A loop tryptophan was the most distinctive residue of this site on the SMI1/KNR4 family protein, which also offered several leucines, alanines and aspartates. The binder was a 68-residue minibinder that faced the site with two helices. All structures and binding effects described here were computed, and none was measured.

Target sequence: MRTANPTTIVELWRSGRAPAWDGLYRADGSARGAQVDGDELSWFELGEPLDLDALLAASPDHVTEVGMPPDRVVALRDGSGYVGCGEGALGADGFFARFDEDHDVVWLVFLSDSNPFERVSVDGSLATFTNNLGNTLTVDLDDPDFAP

Starting binder: FNANTPLTPEHWAEFRETHTGPIVRRLRYYIAENPDASDEEKEERLELLVEYYVNKYKRELVLRDFQQ

Modelled complex:
């Protein structure tokens, strides 16, 4: 029996890496641009669709190593998986993500210049991610577009 | 655009206007966190930050080509 090949974001995450463009990357292979106002995190917006495979074909070195310490992960109460957050380069990059029960990525948001995200909490469907300056982003886990 | 494309003077002007603020901010974070850092250590950090933001700007340029 064969399983489907993992999409690029799933493969990257399994190797401890993320795409270096600011964006939301889903396990089904879809992706969108993402924007934040740097480390103040006073607004967060999703942008236009991205083609991650085409971007990486044009610029294969534009991935970054990321880290997610165990204390930056929480289990979801419904047993569907986890949410977590972490960091990339130079105290500048941050990411936050959702995982399934098997710890594979469901979606990952990478943000250069956000600072590392150091804490996550969940209240109902709302996940709040806090960077190392104490600024926060909140997303609705039940909203596929993260609408406010 | 790709990672091997030299930046034009127009690109550098845009970069200075849009990416100098974050570079200075992050250098201030470093200095606040490392009050005993030497001038040499601060200069090395600045060089790393410039490299980081130049590469970030190049990634943004690659993305612009795909989004038309």
């Amino acid at each position: 029996m064969r399983t489907a090949n993992p999409t690029t974001i799933v493969e990257l995450w399994r190797s401890g890496r993320a795409p270096a463009w600011d964006g939301l990357y889903r396990a089904d292979g879809s992706a969108r641009g993402a924007q934040v106002d740097g480390d103040e995190l006073s607004w967060f917006e999703l942008g236009e669709p991205l083609d991650l495979d085409a971007l990486l074909a044009a610029s294969p070195d534009h991935v970054t190593e990321v880290g997610m310490p165990p204390d930056r992960v929480v289990a979801l109460r419904d047993g569907s998986g986890y949410v977590g957050c972490g960091e990339g380069a130079l105290g500048a990059d941050g990411f936050f993500a959702r995982f399934d029960e098997d710890h594979d990525v469901v979606w990952l948001v990478f943000l250069s210049d956000s600072n590392p995200f150091e804490r996550v909490s969940v209240d109902g469907s709302l996940a709040t991610f806090t960077n190392n300056l104490g600024n926060t982003l909140t997303v609705d886990l039940d909203d596929p577009d993260f609408a406010p | 655009f790709n990672a091997n494309t030299p930046l034009t003077p127009e690109h550098w002007a845009e970069f200075r206007e849009t990416h100098t603020g974050p570079i200075v901010r992050r250098l201030r974070y470093y200095i606040a966190e490392n009050p005993d850092a030497s001038d040499e250590e601060k200069e090395e950090r600045l060089e790393l930050l410039v490299e980081y933001y130049v590469n970030k700007y190049k990634r943004e340029l690659v993305l612009r080509d795909f989004q038309q």

Each mutant carried two swaps in the binder and was compared with the best design so far, from which it was made.

## Mutant 1: Y52R and L63M

Y52R and L63M sent predicted binding far down from the starting design. Binder Y52, on helix 2, had rested against target A89, L90 and A92 and hydrogen-bonded to D93, while binder L63 had met target W21, L50 and L55. The mutant could not be placed reliably on the target, so neither swap could be singled out.

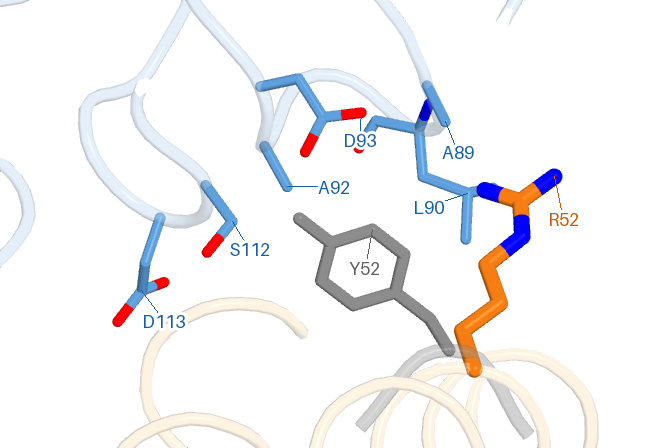
Y52R laid onto the earlier pose, with the old side chain gray, the new one orange and target residues, including L90, A92 and D93, blue. Dashes in these pictures mark polar contacts in a single prediction; the description keeps to bonds found in a majority of the models.

## Mutant 2: R26L and V62E

With R26L and V62E, engagement with the target was predicted to fade sharply. Binder R26, on helix 1, had formed a salt bridge with target D113 and hydrogen bonds to N115 and nearby backbone, none of which a leucine side chain can make. V62E put a charge where valine had grazed target W21 and L55. Either could have hurt, and no dependable pose emerged.

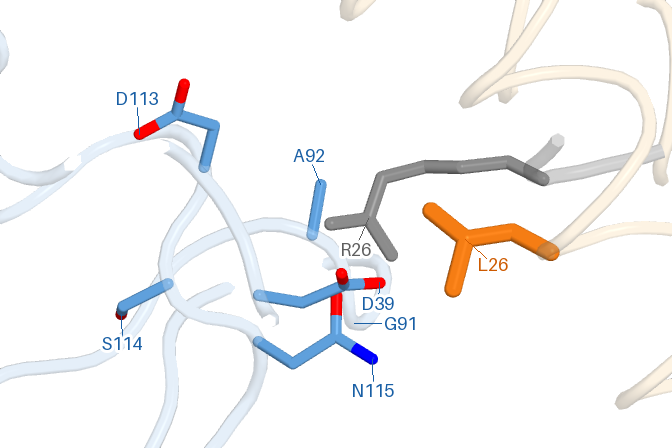
R26L beside target G91, A92, D113 and N115.

## Mutant 3: R59V and F66H

Benchmarked against the starting design, the R59V and F66H mutant ranked far lower for predicted binding. Binder R59 had lain against target W21 and H62 and hydrogen-bonded to the A20 backbone, and binder F66 had covered target A54, L55 and A58. The mutant's placement was uncertain, but valine's short, nonpolar side chain and histidine's polarity were both plausible costs.

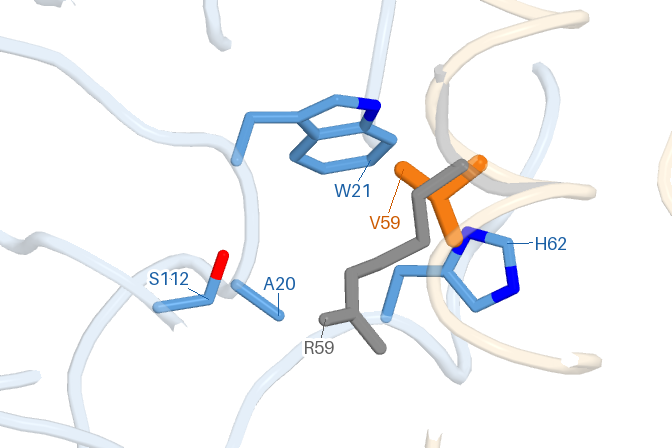
R59V overlaid on the earlier pose, near target A20, W21 and H62.

## Mutant 4: A3S and F66L

The predicted effect of A3S with F66L was stronger binding. In the binder's opening loop, A3 had only brushed target H62, whereas S3 sat against target S59 and made a backbone-to-backbone hydrogen bond with A58. Binder L66 kept target A54 and L55 but gave up A58, and binder L63 lost target W21. The new loop contact may have outweighed those losses, although neither swap was tested alone. Both were carried forward.

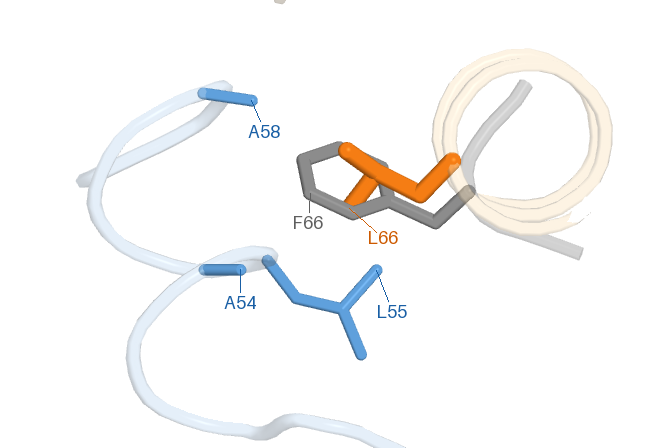
F66L against target A54, L55 and A58.

## Mutant 5: H19M and R26Q

H19M and R26Q moved computed binding up from the best design so far. Binder position 19 had no lasting target contact before or after. Binder Q26 kept the contact with target A92 and the hydrogen bond to N115, but lost arginine's salt bridge and backbone hydrogen bonds. Meanwhile, binder Y29 settled against target D39 and L133, and binder R45 against target L90, so a smaller, neutral residue may have let its neighbors seat better. Both swaps were kept and shared the credit.

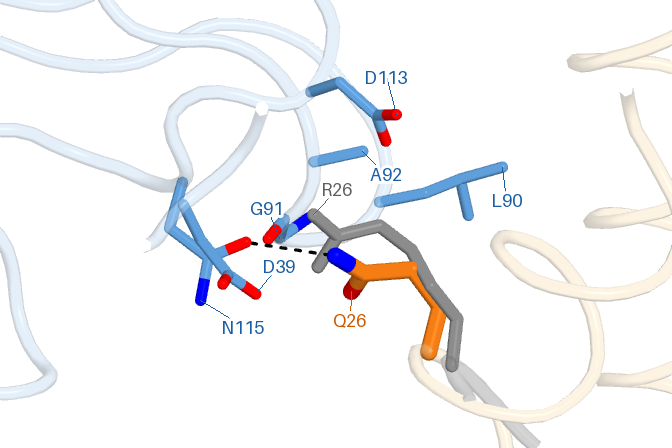
R26Q with target A92, D113 and N115.

## Mutant 6: P22Y and L63Y

The P22Y and L63Y mutant's modelled engagement faded greatly. Binder Y22 reached target D113, where proline had made no steady contact. Binder Y63 kept target L55 but lost L50, suggesting that a bulky ring with a polar tip fitted between these leucines poorly. Removing proline could also have reshaped helix 1.

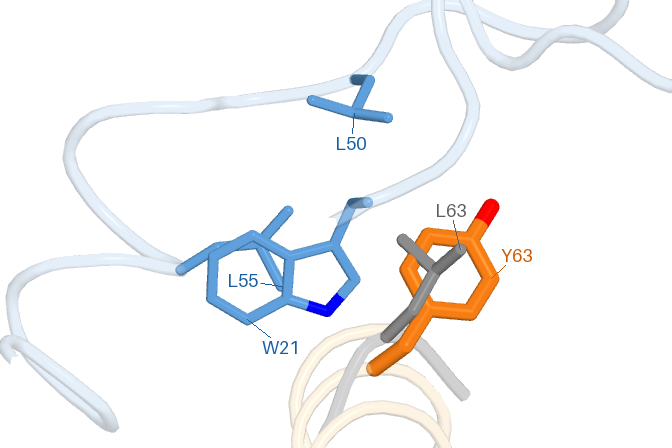
L63Y among target W21, L50 and L55.

## Mutant 7: R25K and Y29R

Set against the best design so far, R25K with Y29R ranked lower for predicted binding. Binder R25 had formed salt bridges with both target D39 and D113, while lysine held only D39. Binder R29 paired with target D39, hydrogen-bonded to N115 and still touched L133. These contacts apparently did not make up for losing arginine's broad charged head at 25, the ring at 29, or both.

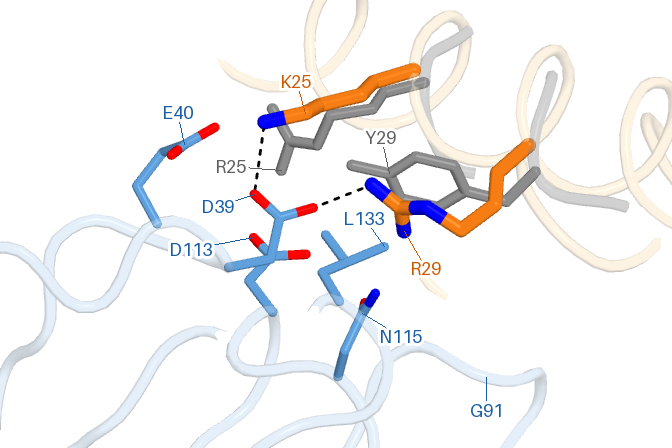
R25K and Y29R facing target D39, D113, N115 and L133.

## Mutant 8: R45K and N55S

R45K and N55S were expected to make binding neither stronger nor weaker. Binder R45 had leaned on target L90 and hydrogen-bonded to its backbone, but lysine scarcely reached it, and binder L49 lost touch with it too. Binder position 55 only skimmed target H62 either way. The lost contacts seemed dispensable, but the swaps were not kept.

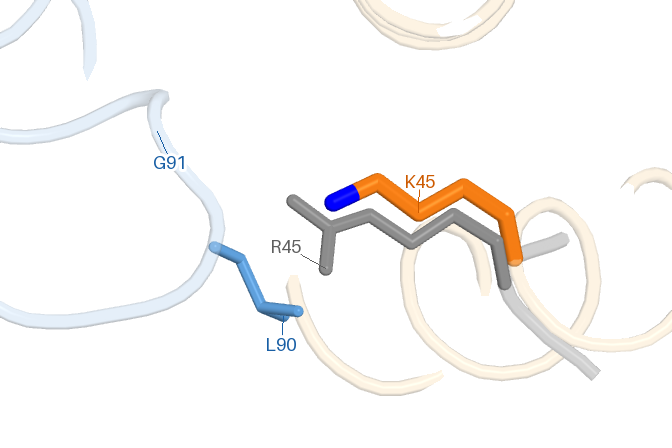
R45K next to target L90 and G91.

## Mutant 9: L49W and L66M

With L49W and L66M on the binder, predicted binding went down. Both kept their partners: W49 met target L90, and M66 met target A54 and L55. However, binder R45 no longer rested against target L90, nor binder Y52 against target A89, so the large tryptophan may have crowded its neighbors.

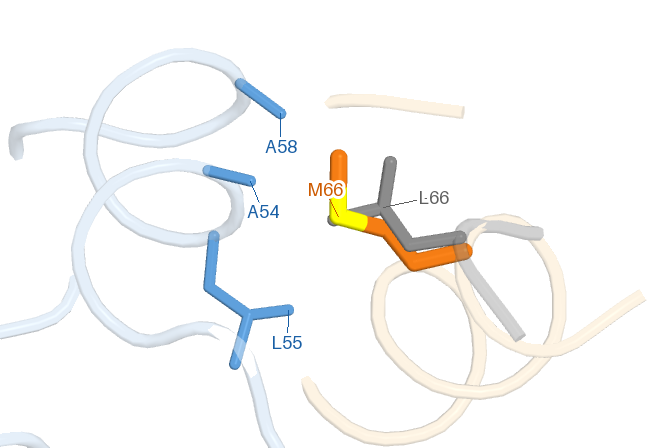
L66M beside target A54, L55 and A58.

## Mutant 10: N2G and Y52F

Engagement was predicted to weaken with N2G and Y52F. Binder F52 still lay against target A89, L90 and A92, but without a hydroxyl it lost the hydrogen bond to D93, and it also stopped touching that residue. Binder position 2 stayed at the fringe of the site. A new hydrogen bond from binder S3 to target D61 evidently did not compensate.

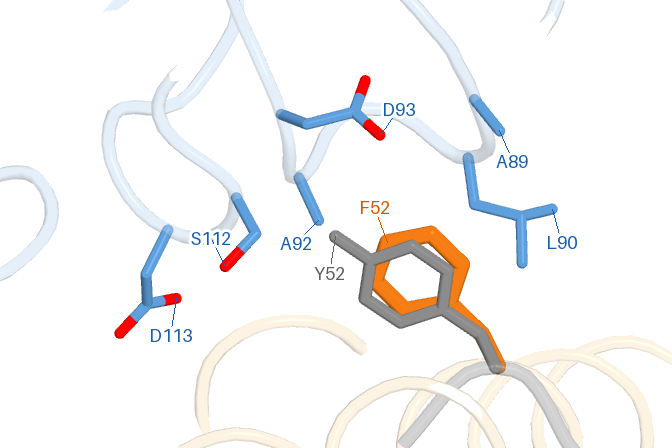
Y52F with target A89, L90, A92 and D93.

## Mutant 11: N2V and Y52F

Compared with the best design so far, N2V with Y52F ranked lower for computed binding. Binder V2 only grazed target S59, and binder L63 regained target W21. This time F52 kept all of tyrosine's packing, including against target D93, and lacked just the hydrogen bond. The two Y52F mutants together pointed to the hydroxyl, though both also removed binder N2.

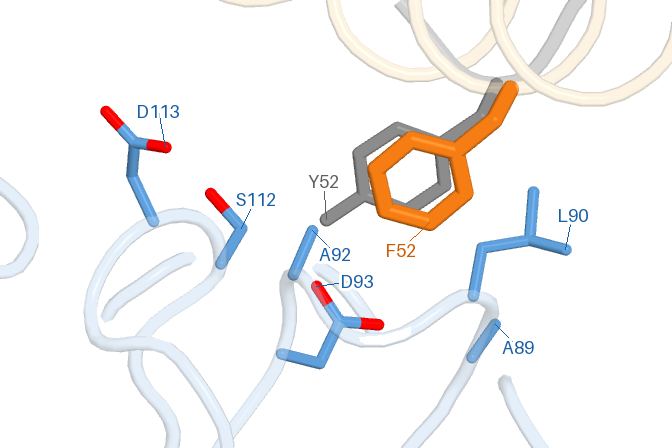
Y52F near target A92, D93, S112 and D113.

## Mutant 12: R59W and Q67K

The expected effect of R59W and Q67K was much weaker binding. Binder W59 touched only target W21, losing A20, H62 and the position's hydrogen bonds. Binder K67 lost glutamine's faint contact around target P49. Binder Y52 also slipped off target A89, and binder L63 off target L55, as though the rigid indole had shifted helix 2.

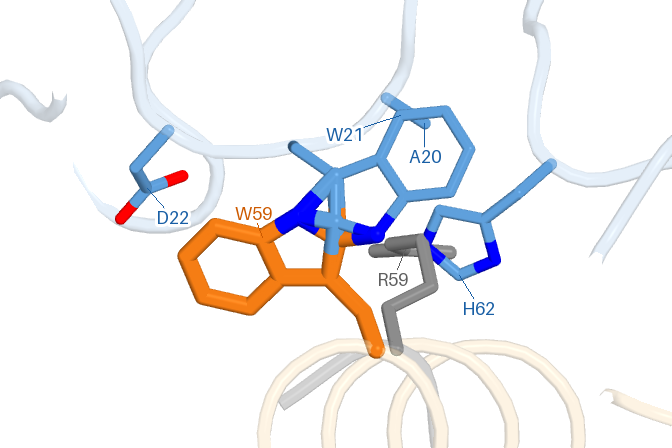
R59W against target A20, W21 and H62.

## Mutant 13: V62P and L63E

V62P and L63E took modelled binding far below the best design so far. Binder V62 had touched target S59, and binder L63 had nestled against target L50 and L55. No trustworthy pose was obtained. Proline probably disturbed helix 2, and glutamate would have brought a charge to a nonpolar patch.

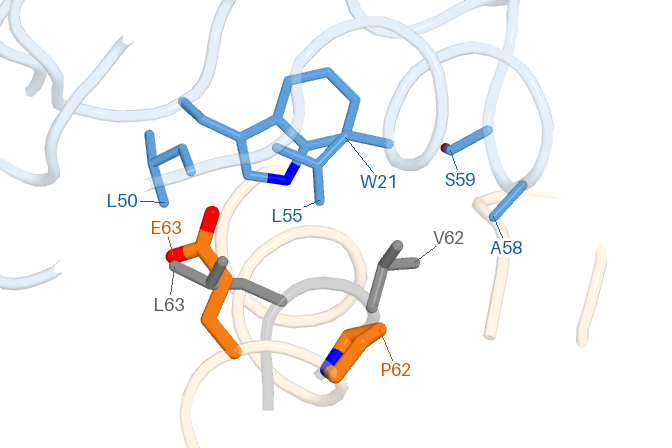
V62P and L63E laid onto the earlier pose, with target W21, L50, L55 and S59.

## Mutant 14: R59V and L63F

The R59V and L63F mutant's predicted engagement fell away steeply. Binder V59 still touched target W21 and H62 but made no hydrogen bonds to the target. Binder F63 held target L50 without L55, and binder Y52 lost target A89. Like tyrosine before it, phenylalanine at 63 reached only one of the two leucines, hinting that shape mattered as well as hydrophobicity.

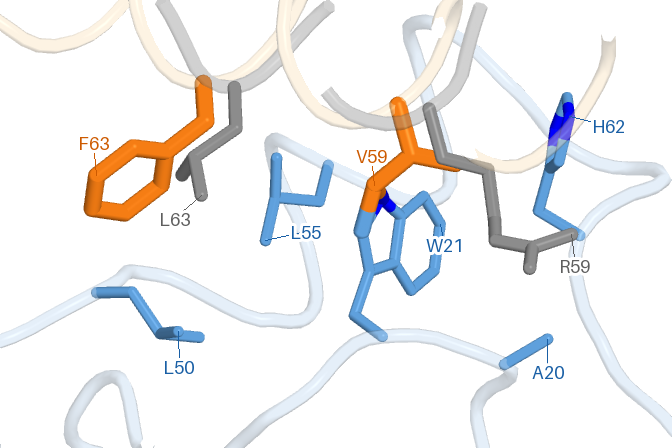
R59V and L63F among target W21, L50, L55 and H62.

## Mutant 15: Y52E and V62I

Against the best design so far, Y52E with V62I ranked lower for expected binding. Binder E52 retained only target L90, from which binder R45 and L48 both came away. Glutamate lacked the ring and may have been repelled by target D93. Binder I62 made only glancing contacts, where valine had rested on target S59.

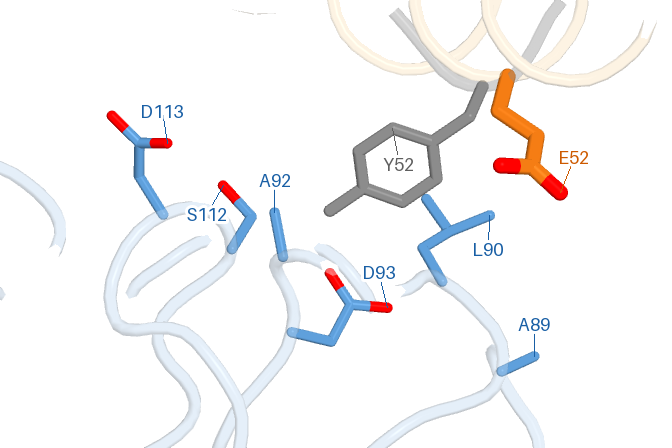
Y52E beside target A89, L90, A92 and D93.

## Mutant 16: N2S and R59H

N2S and R59H were predicted to make binding stronger. Binder H59 gave up target A20 but stayed against W21 and H62, kept its backbone hydrogen bond to W21, and added hydrogen bonds to target S59 and H62. Binder L63 regained target W21, although binder Y52 lost packing against target D93 and binder K56 a hydrogen bond to target S112. Since binder S2 had no steady contact, the compact, polar histidine was the likelier cause. Both swaps were carried forward.

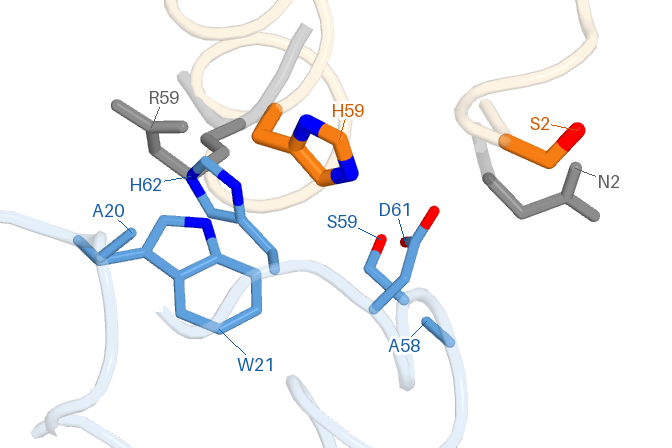
R59H and N2S with target W21, A58, S59 and H62.

## Mutant 17: R25Y and H59L

R25Y and H59L drove predicted binding far down. Tyrosine could not replace binder R25's salt bridges to target D39 and D113, nor leucine the side-chain hydrogen bonds from binder H59 to target S59 and H62. With no reliable pose, the share of each loss remained unknown.

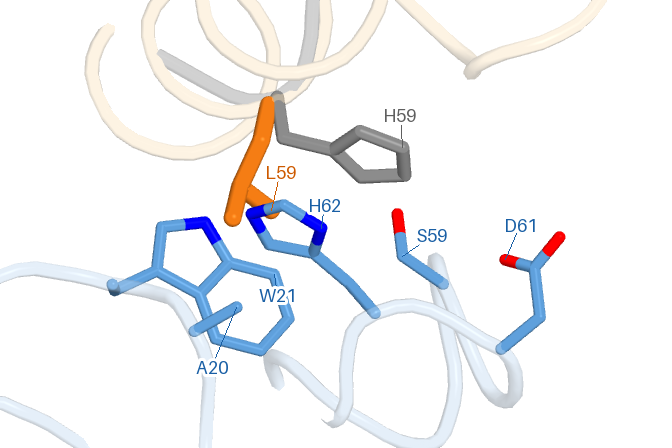
H59L overlaid on the earlier pose, near target W21, S59 and H62.

## The best design and what the target favored

Mutant 16 was the best overall. It carried N2S, A3S, H19M, R26Q, R59H and F66L, ranked far above the start for predicted binding, and had a confidently modelled interface.

Final binder: FSSNTPLTPEHWAEFRETMTGPIVRQLRYYIAENPDASDEEKEERLELLVEYYVNKYKHELVLRDLQQ

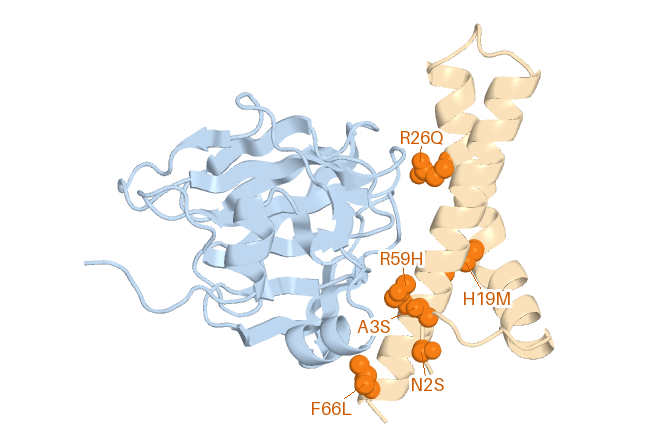
The final complex, with the target pale blue, the binder pale orange and side chains that differ from the start as orange spheres.

Because swaps came in pairs, preferences at single positions remained inferences. On binder helix 2, the predictions favored tyrosine at 52, with its ring against target A89, L90 and A92 and its hydroxyl bonded to D93. At binder 59 they favored a side chain able to both pack and hydrogen-bond beside target W21 and H62, with histidine ahead of arginine. Leucine suited binder 63 and 66, over the nonpolar patch around target L55, and binder 49, beside target L90.

On helix 1, they favored R25 spanning target D39 and D113, a polar but neutral binder Q26 bonded to target N115, and binder Y29 against target D39 and L133. Binder S3 added a loop contact, and binder 45 tolerated lysine. The predictions disfavored binders with valine, leucine or tryptophan at 59, charge or a missing hydroxyl at 52, aromatic or acidic residues at 63, extra bulk at 49, or proline within helix 2.